How does an antibody grip a surface where charged, polar and oily side chains lie close together? Charges and amides need partners to replace the water they give up, while nonpolar groups need a close-fitting cover. That is the problem here, on a sequence from a Bacillota NADH dehydrogenase, possibly a single domain of it.

Target sequence: MVITVCVGSSCHLKGSYDVINELKKFIKDYNLEDRVELKADFCMGNCLRAVSVKIDDGKCLSIKPNNVEKFFREYVLGNLQ

Starting antibody Fv: VH: EVKLVESEGGLVQPGSSMKFSCTASGFTEKIGKEAWVRQVPGKGLEWVANIRIKGGSTDYLDSLKSRFIISRDNAKNILYLQMSSLKSEDTATYYCARSEKKNAFAYWGQGTTLTVSS VL: DIVMTQSQKFMSTSVGDRVSVTCKASQNVYKFLAWYQQKPGQSPKALIYSASNRFSGVPDRFTGSGSGTDFTLTINNVQSEDLAYFCQQSLFIPMTFGGGTKLEIK

Predicted complex (target, then binder):
């Protein structure tokens, strides 16, 4: 599984790094370092009030830094099954 | 043909140190974990520690963290367990085990027995 | 630590029977659960990964089911060598095992 976090637009850069750091923590805490790869990329038109994230070649989701755990449980742990 | 072979076990006194090795052969995958899992006679299995083949990060059973060190020689494909300040409760059969992409230990050595007795 | 409970320590059965071995996790482990078989004097053998997927070479008489906290290994056509079964969760460190279920074959 590959999780891609968009790091475009300066208005979201602080939030994108918080999302990346939280995802790194959950990947480690849930024993998934061998199953989940985390990438950063630039996306056009993704600069809303939340951070754009996609899993593999899936659709972009919009998440806030305080919602990363809910995203992880729902979209990562639920899909690796 | 893939294979895991543990080093010879032993009988040691409390407070002693011991080092086990596990030689891996025939594996082509470079991702996953190698681990030590122990079994006290007549009891269940206890995961002791693991090391990730890529990057070499480790995890330990908290109660053993101060006395046990897992390491790996990647050039020789040898997994190690250094055990110090051994206690009678460390008496067990020690298995080396390997997981790859499935988060389950698909490969096991034959086991090696440590006896810690006065 | 996640406690894995196999409430049936021993089960009496006969060759050819169908048995179900249960495993309960103290919290949600999703499908990050494996089943192992162990015969006397042998190392464990992996049967099931991700709650329901058989490893290559494992007979289809072994079926894993469940998710979350409640898991079952169903063994059809019990053989005379089917002796002990252990569950293990792999989501949380330490990766804990169940206490095991031993089949007593008459």
């Amino acid at each position: 599984m590959v999780i891609t976090v968009c790091v475009g637009s300066s208005c979201h850069l602080k939030g994108s790094y918080d999302v990346i750091n939280e995802l790194k923590k959950f990947i480690k805490d849930y024993n998934l370092e061998d199953r989940v790869e985390l990438k950063a990329d630039f996306c056009m038109g993704n600069c809303l009030r939340a951070v754009s994230v996609k899993i593999d070649d899936g659709k972009c989701l919009s998440i806030k830094p305080n919602n990363v755990e809910k995203f992880f449980r729902e979209y990562v742990l639920g899909n690796l099954q | 043909e893939v294979k895991l072979v543990e080093s010879e076990g032993g009988l040691v006194q409390p407070g002693s140190s011991m080092k086990f090795s596990c030689t891996a052969s025939g594996f082509t995958e470079k991702i996953g974990k190698e681990a030590w899992v122990r079994q006290v006679p007549g009891k269940g299995l206890e995961w002791v520690a693991n090391i990730r083949i890529k990057g070499g990060s480790t995890d330990y059973l908290d109660s053993l963290k101060s006395r046990f060190i897992i390491s790996r020689d990647n050039a020789k494909n040898i997994l190690y367990l250094q055990m110090s300040s051994l206690k009678s409760e460390d008496t067990a059969t020690y298995y080396c085990a390997r997981s790859e992409k499935k988060n389950a230990f698909a490969y096991w050595g034959q086991g090696t027995t440590l006896t810690v007795s006065s | 630590d996640i406690v894995m409970t196999q409430s049936q320590k021993f089960m009496s059965t006969s060759v050819g029977d169908r048995v179900s071995v249960t495993c309960k996790a103290s919290q949600n482990v999703y499908k990050f659960l494996a089943w192992y078989q162990q015969k006397p004097g042998q190392s464990p053998k992996a049967l099931i990964y991700s709650a329901s997927n058989r490893f290559s070479g494992v007979p289809d008489r072994f079926t894993g089911s469940g998710s979350g906290t409640d898991f079952t290994l169903t063994i059809n056509n019990v053989q005379s060598e089917d002796l002990a079964y252990f569950c293990q969760q792999s989501l949380f460190i330490p990766m804990t095992f169940g206490g095991g279920t031993k089949l007593e074959i008459k």

Numbering is sequential along each chain. Antibody residues are marked heavy or light, and all others are the target's. Every structure and effect described is a computational prediction, untested by experiment.

## Trial 1: heavy 33

What does heavy Lys33→Glu do, given that the lysine hydrogen-bonds to target Asn31 and forms a salt bridge with Asp34? It is predicted to weaken binding greatly, so the starting antibody remains the working design. No reliable pose emerges, probably because an acid now faces an acid.

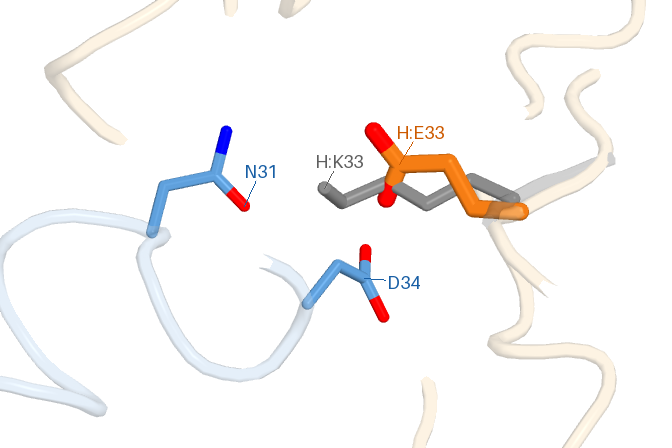
Heavy Lys33→Glu, laid onto the earlier pose near Asn31 and Asp34, with the old side chain gray, the new one orange and target residues blue. Here and below, any dashes link polar atoms that lie close in one sampled model; the discussion ignores those that don't recur across predictions.

## Trial 2: heavy 32, light 91 and 92

What follows from heavy Gly32→Asp, light Leu91→Ile and light Phe92→Trp together? The glycine grazes target Asp34, and both light residues rest against target Tyr30. The set is predicted to weaken binding sharply and is dropped. The complex has no dependable arrangement. Repulsion from Asp34 or a poorer fit around Tyr30 could be responsible.

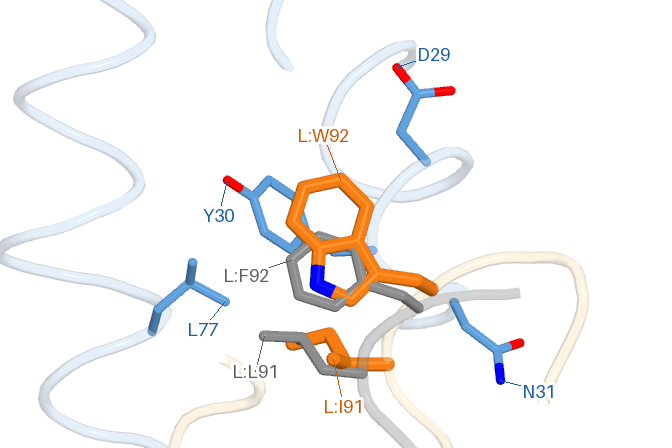
Light Leu91→Ile and Phe92→Trp beside target Asp29, Tyr30, Asn31 and Leu77.

## Trial 3: light 91

How does light Leu91→Phe fare where leucine presses on target Tyr30? Binding is predicted to weaken a great deal, and leucine stays. The pose becomes uncertain, perhaps because the rigid ring cannot fit the space that leucine fills.

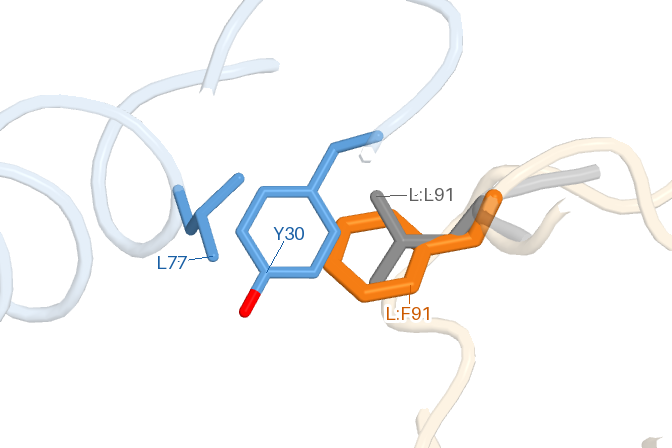
Light Leu91→Phe near target Tyr30 and Leu77.

## Trial 4: heavy 99

Does heavy Ser99→Ala matter when the serine makes no lasting target contact? The edit is predicted to weaken binding and is not kept. Alanine makes no steady contact either, but heavy Arg52 loses its hydrogen bond to Asn31, and heavy Asn103 no longer lies against Arg35. The serine hydroxyl may help shape its loop, CDR-H3.

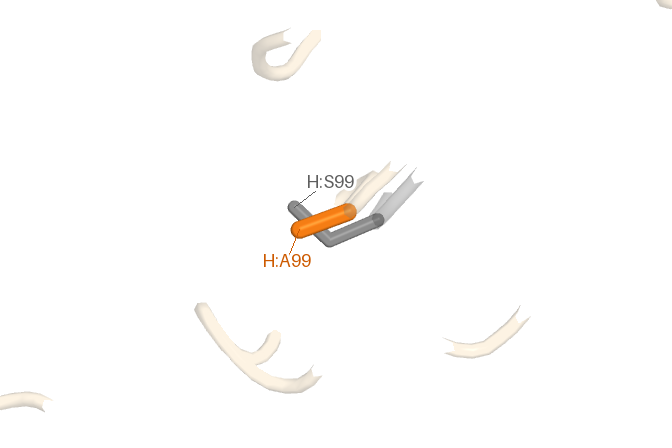
Heavy Ser99→Ala, with no target residue near enough to draw.

## Trial 5: light 91

And what of light Leu91→Ser, which puts a small polar group in leucine's place against target Tyr30? It is predicted to weaken binding severely, leaving the working design unchanged. No trustworthy pose is found. Since phenylalanine also fares badly, this spot seems to need both leucine's oiliness and its shape.

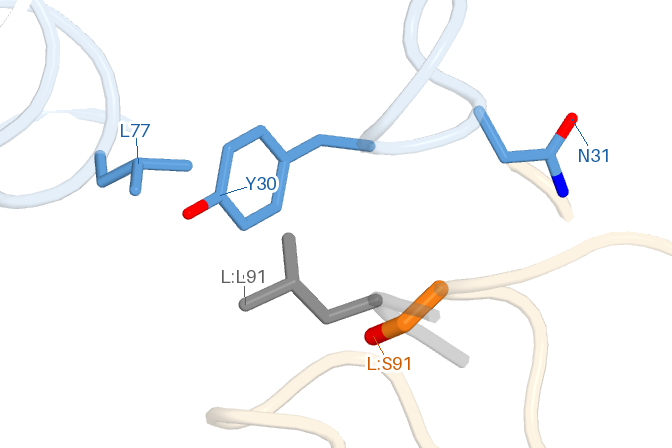
Light Leu91→Ser near target Tyr30, Asn31 and Leu77.

## Trial 6: heavy 32, light 31 and 92

What comes of heavy Gly32→Lys, light Lys31→Arg and light Phe92→Tyr? The glycine skims Asp34, the lysine has no regular partner, and the phenylalanine leans on target Tyr30. Together they are predicted to weaken binding, and none is retained.

Heavy Lys32 reaches Asp34, light Tyr92 still meets Tyr30, and light Arg31 finds no steady partner. Elsewhere, light Tyr30 adds contact with Gly78, but heavy Asn103 leaves Arg35 while heavy Lys102 approaches it. Those neighbouring positive charges may explain the loss.

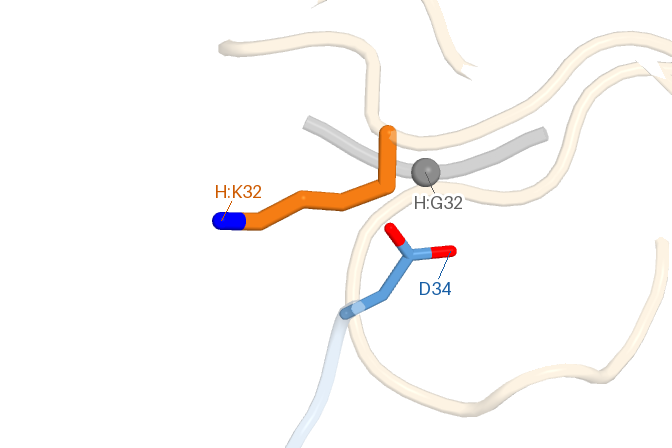
Heavy Gly32→Lys beside target Asp34.

## Trial 7: light 30

What happens with light Tyr30→Arg, where the ring lies on target Leu77? A large weakening of binding is predicted, so tyrosine stays. The antibody has no convincing placement, plausibly because a charged group makes a poor cover for leucine.

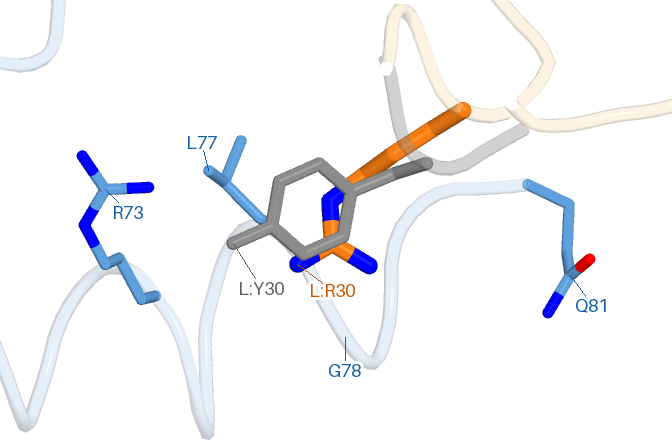
Light Tyr30→Arg near target Arg73, Leu77, Gly78 and Gln81.

## Trial 8: heavy 57 and 103, light 30

How do heavy Ser57→Tyr, heavy Asn103→Glu and light Tyr30→His act together? The serine brushes Glu33, the asparagine rests on Arg35, and the tyrosine covers Leu77. This combination is predicted to weaken binding drastically and is set aside. Glutamate might seem a natural partner for Arg35, but with no credible pose and simultaneous edits, the cause stays open.

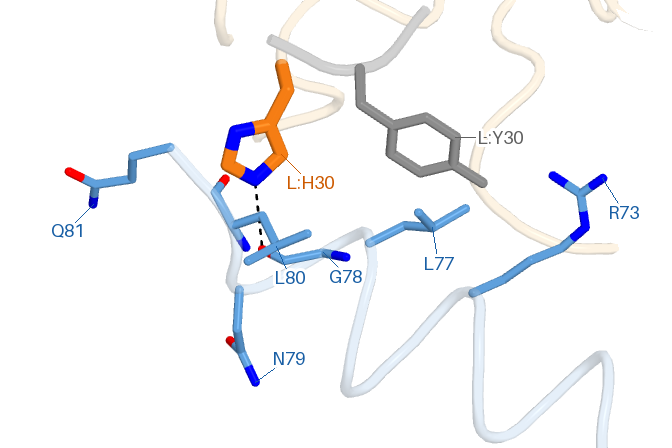
Light Tyr30→His near target Arg73, Leu77, Leu80 and Gln81.

## Trial 9: heavy 52, light 30 and 93

What do heavy Arg52→Leu, light Tyr30→Leu and light Ile93→Leu bring? The arginine hydrogen-bonds to Asn31 and pairs with Glu33's charge, the tyrosine sits on Leu77, and the isoleucine touches Asn31. The trio is predicted to strengthen binding and enters the working design.

Heavy Leu52 lies against Glu33 and Asp34, light Leu30 against Leu77 and Gln81, and light Leu93 against Asn31. Heavy Asp59 gains a salt bridge to Lys28, though it also nears the like-charged Glu33, and heavy Asn103 now hydrogen-bonds to Arg35. These contacts may outweigh the arginine's lost bonds, but no single edit can take credit.

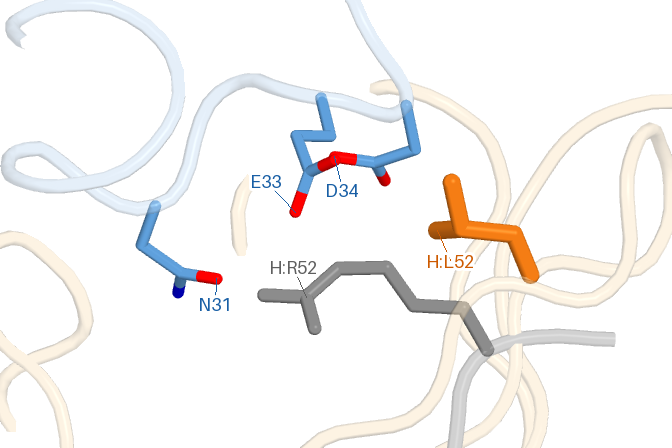
Heavy Arg52→Leu among target Asn31, Glu33 and Asp34.

## Trial 10: heavy 59

What is the effect of heavy Asp59→Trp, when the aspartate pairs with Lys28 but sits near Glu33? It is predicted to weaken binding substantially, and aspartate remains. Tryptophan rests on Lys28 and hydrogen-bonds to Glu33, which apparently cannot make up for the lost salt bridge.

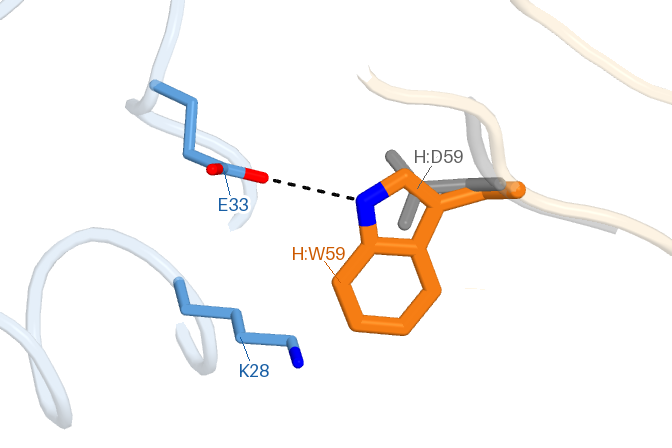
Heavy Asp59→Trp with target Lys28 and Glu33.

## Trial 11: heavy 33

Does heavy Lys33→Arg change anything, with lysine already bonding to Asn31 and Asp34? Binding is predicted to strengthen, and the edit is carried forward. Arginine keeps the Asp34 salt bridge and hydrogen-bonds to both the side chain and backbone of Asn31. Its broad guanidinium group probably serves more partners while preserving the charge that glutamate reverses.

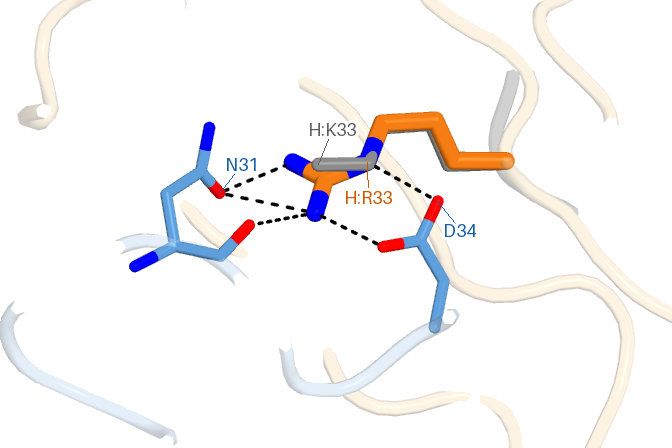
Heavy Lys33→Arg beside target Asn31 and Asp34.

## Trial 12: light 90

What about light Ser90→Leu, at a residue that hydrogen-bonds to Asn31 through its backbone? This is predicted to strengthen binding and joins the working design. The backbone bond persists, while heavy Asn103 loses its packing against Arg35. The contacts do not explain the gain, though leucine might steady its own loop.

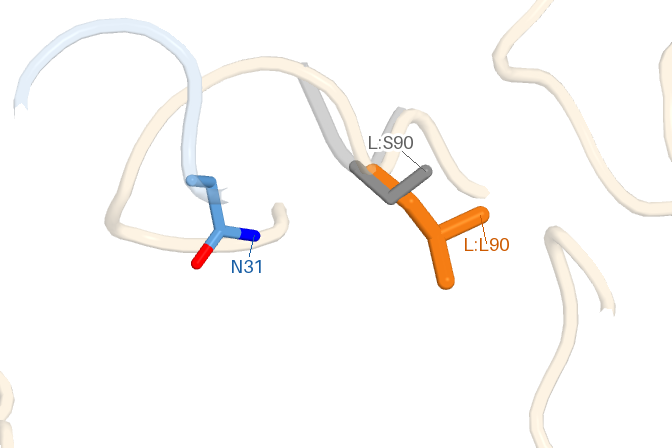
Light Ser90→Leu beside target Asn31.

## Trial 13: heavy 103, light 32 and 93

Where do heavy Asn103→Asp, light Phe32→Ile and light Leu93→Ile lead? The asparagine hydrogen-bonds to Arg35 and the Leu80 backbone, the phenylalanine covers Leu32, Leu77, Leu80 and Gln81, and the leucine touches Asn31. The edits are predicted to weaken binding greatly and are discarded. No firm pose remains. Losing the broad ring or the amide's hydrogen-bond donor could each contribute.

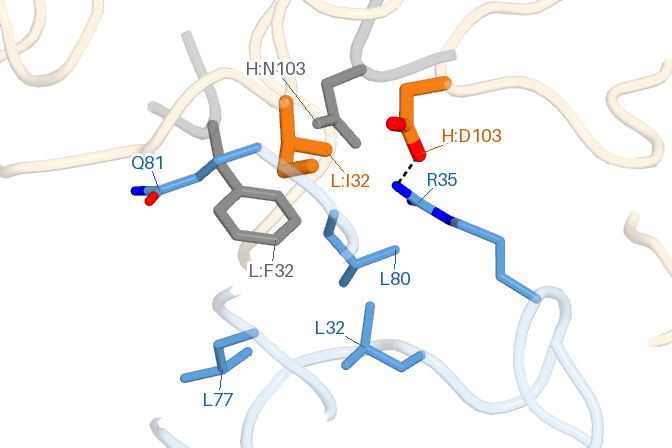
Light Phe32→Ile and heavy Asn103→Asp near target Leu32, Arg35, Leu77, Leu80 and Gln81.

## Trial 14: heavy 103

What does heavy Asn103→Ser do alone, at the link to Arg35 and the Leu80 backbone? The predicted result is much weaker binding, so asparagine stays. Serine keeps a hydrogen bond to Arg35 but misses Leu80, and light Lys31 loses the packing it now has against Gln81. Serine is probably too short to span both partners.

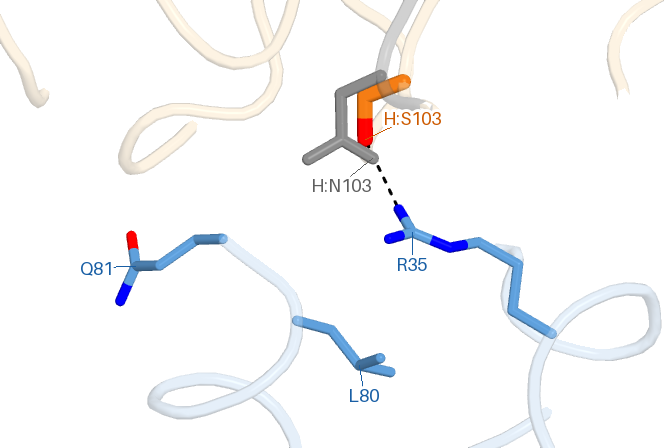
Heavy Asn103→Ser near target Arg35, Leu80 and Gln81.

## Trial 15: light 30, 31 and 90

How do light Leu30→Tyr, Lys31→Arg and Leu90→Asn fare together? Light Leu30 touches Leu77, light Lys31 rests on Gln81 and bonds to it through its own backbone, and the light Leu90 backbone bonds to Asn31. They are predicted to weaken binding by a wide margin and are not adopted.

The Leu77 and Asn31 contacts survive, but light Arg31 only grazes Gln81, and heavy Asn103 loses its bond to Leu80. A looser hold on the target's tail is a likely reason, though no edit is isolated.

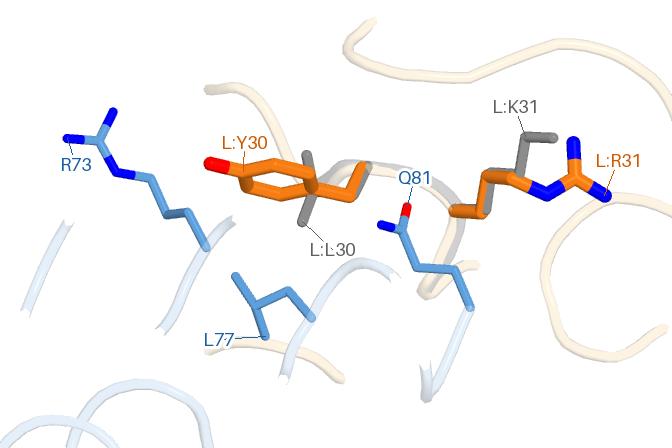
Light Leu30→Tyr and Lys31→Arg near target Arg73, Leu77 and Gln81.

## The resulting design

The best design overall comes from trial 12 and carries heavy Lys33→Arg and Arg52→Leu with light Tyr30→Leu, Ser90→Leu and Ile93→Leu. It has a confidently modelled interface and is predicted to bind far more strongly than the starting antibody.

Final sequence: VH: EVKLVESEGGLVQPGSSMKFSCTASGFTEKIGREAWVRQVPGKGLEWVANILIKGGSTDYLDSLKSRFIISRDNAKNILYLQMSSLKSEDTATYYCARSEKKNAFAYWGQGTTLTVSS VL: DIVMTQSQKFMSTSVGDRVSVTCKASQNVLKFLAWYQQKPGQSPKALIYSASNRFSGVPDRFTGSGSGTDFTLTINNVQSEDLAYFCQQLLFLPMTFGGGTKLEIK

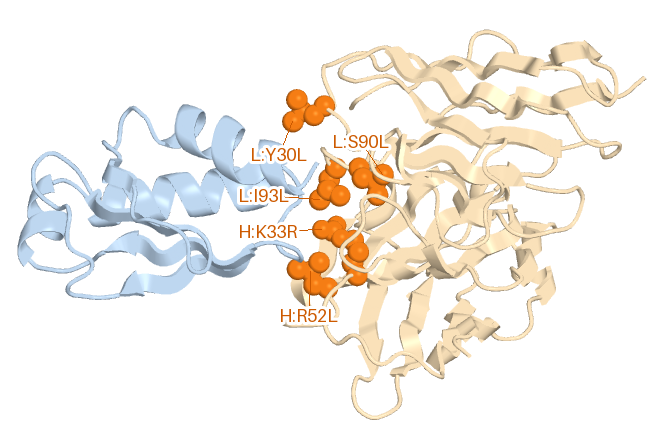
The whole final complex, with the target pale blue, the antibody pale orange and side chains that differ from the start as orange spheres.

On the target's polar stretch, the predictions favor arginine at heavy 33 for Asn31 and Asp34, aspartate at heavy 59 for Lys28, and asparagine at heavy 103 to link Arg35 with the Leu80 backbone. They also favor serine at heavy 99 and leucine at light 90, possibly for loop shape.

On the oily surfaces, they favor leucine at light 91 against Tyr30. The best design also keeps light Phe92 there, light Phe32 over Leu32, Leu77 and Leu80, and light Lys31 at Gln81, though none is tested alone. Leucines at heavy 52, light 30 and light 93 are supported only as a group.

The predictions argue against an acid at heavy 33, arginine at light 30, a ring or small polar group at light 91, a shorter side chain at heavy 103, and trading the Lys28 salt bridge for bulk.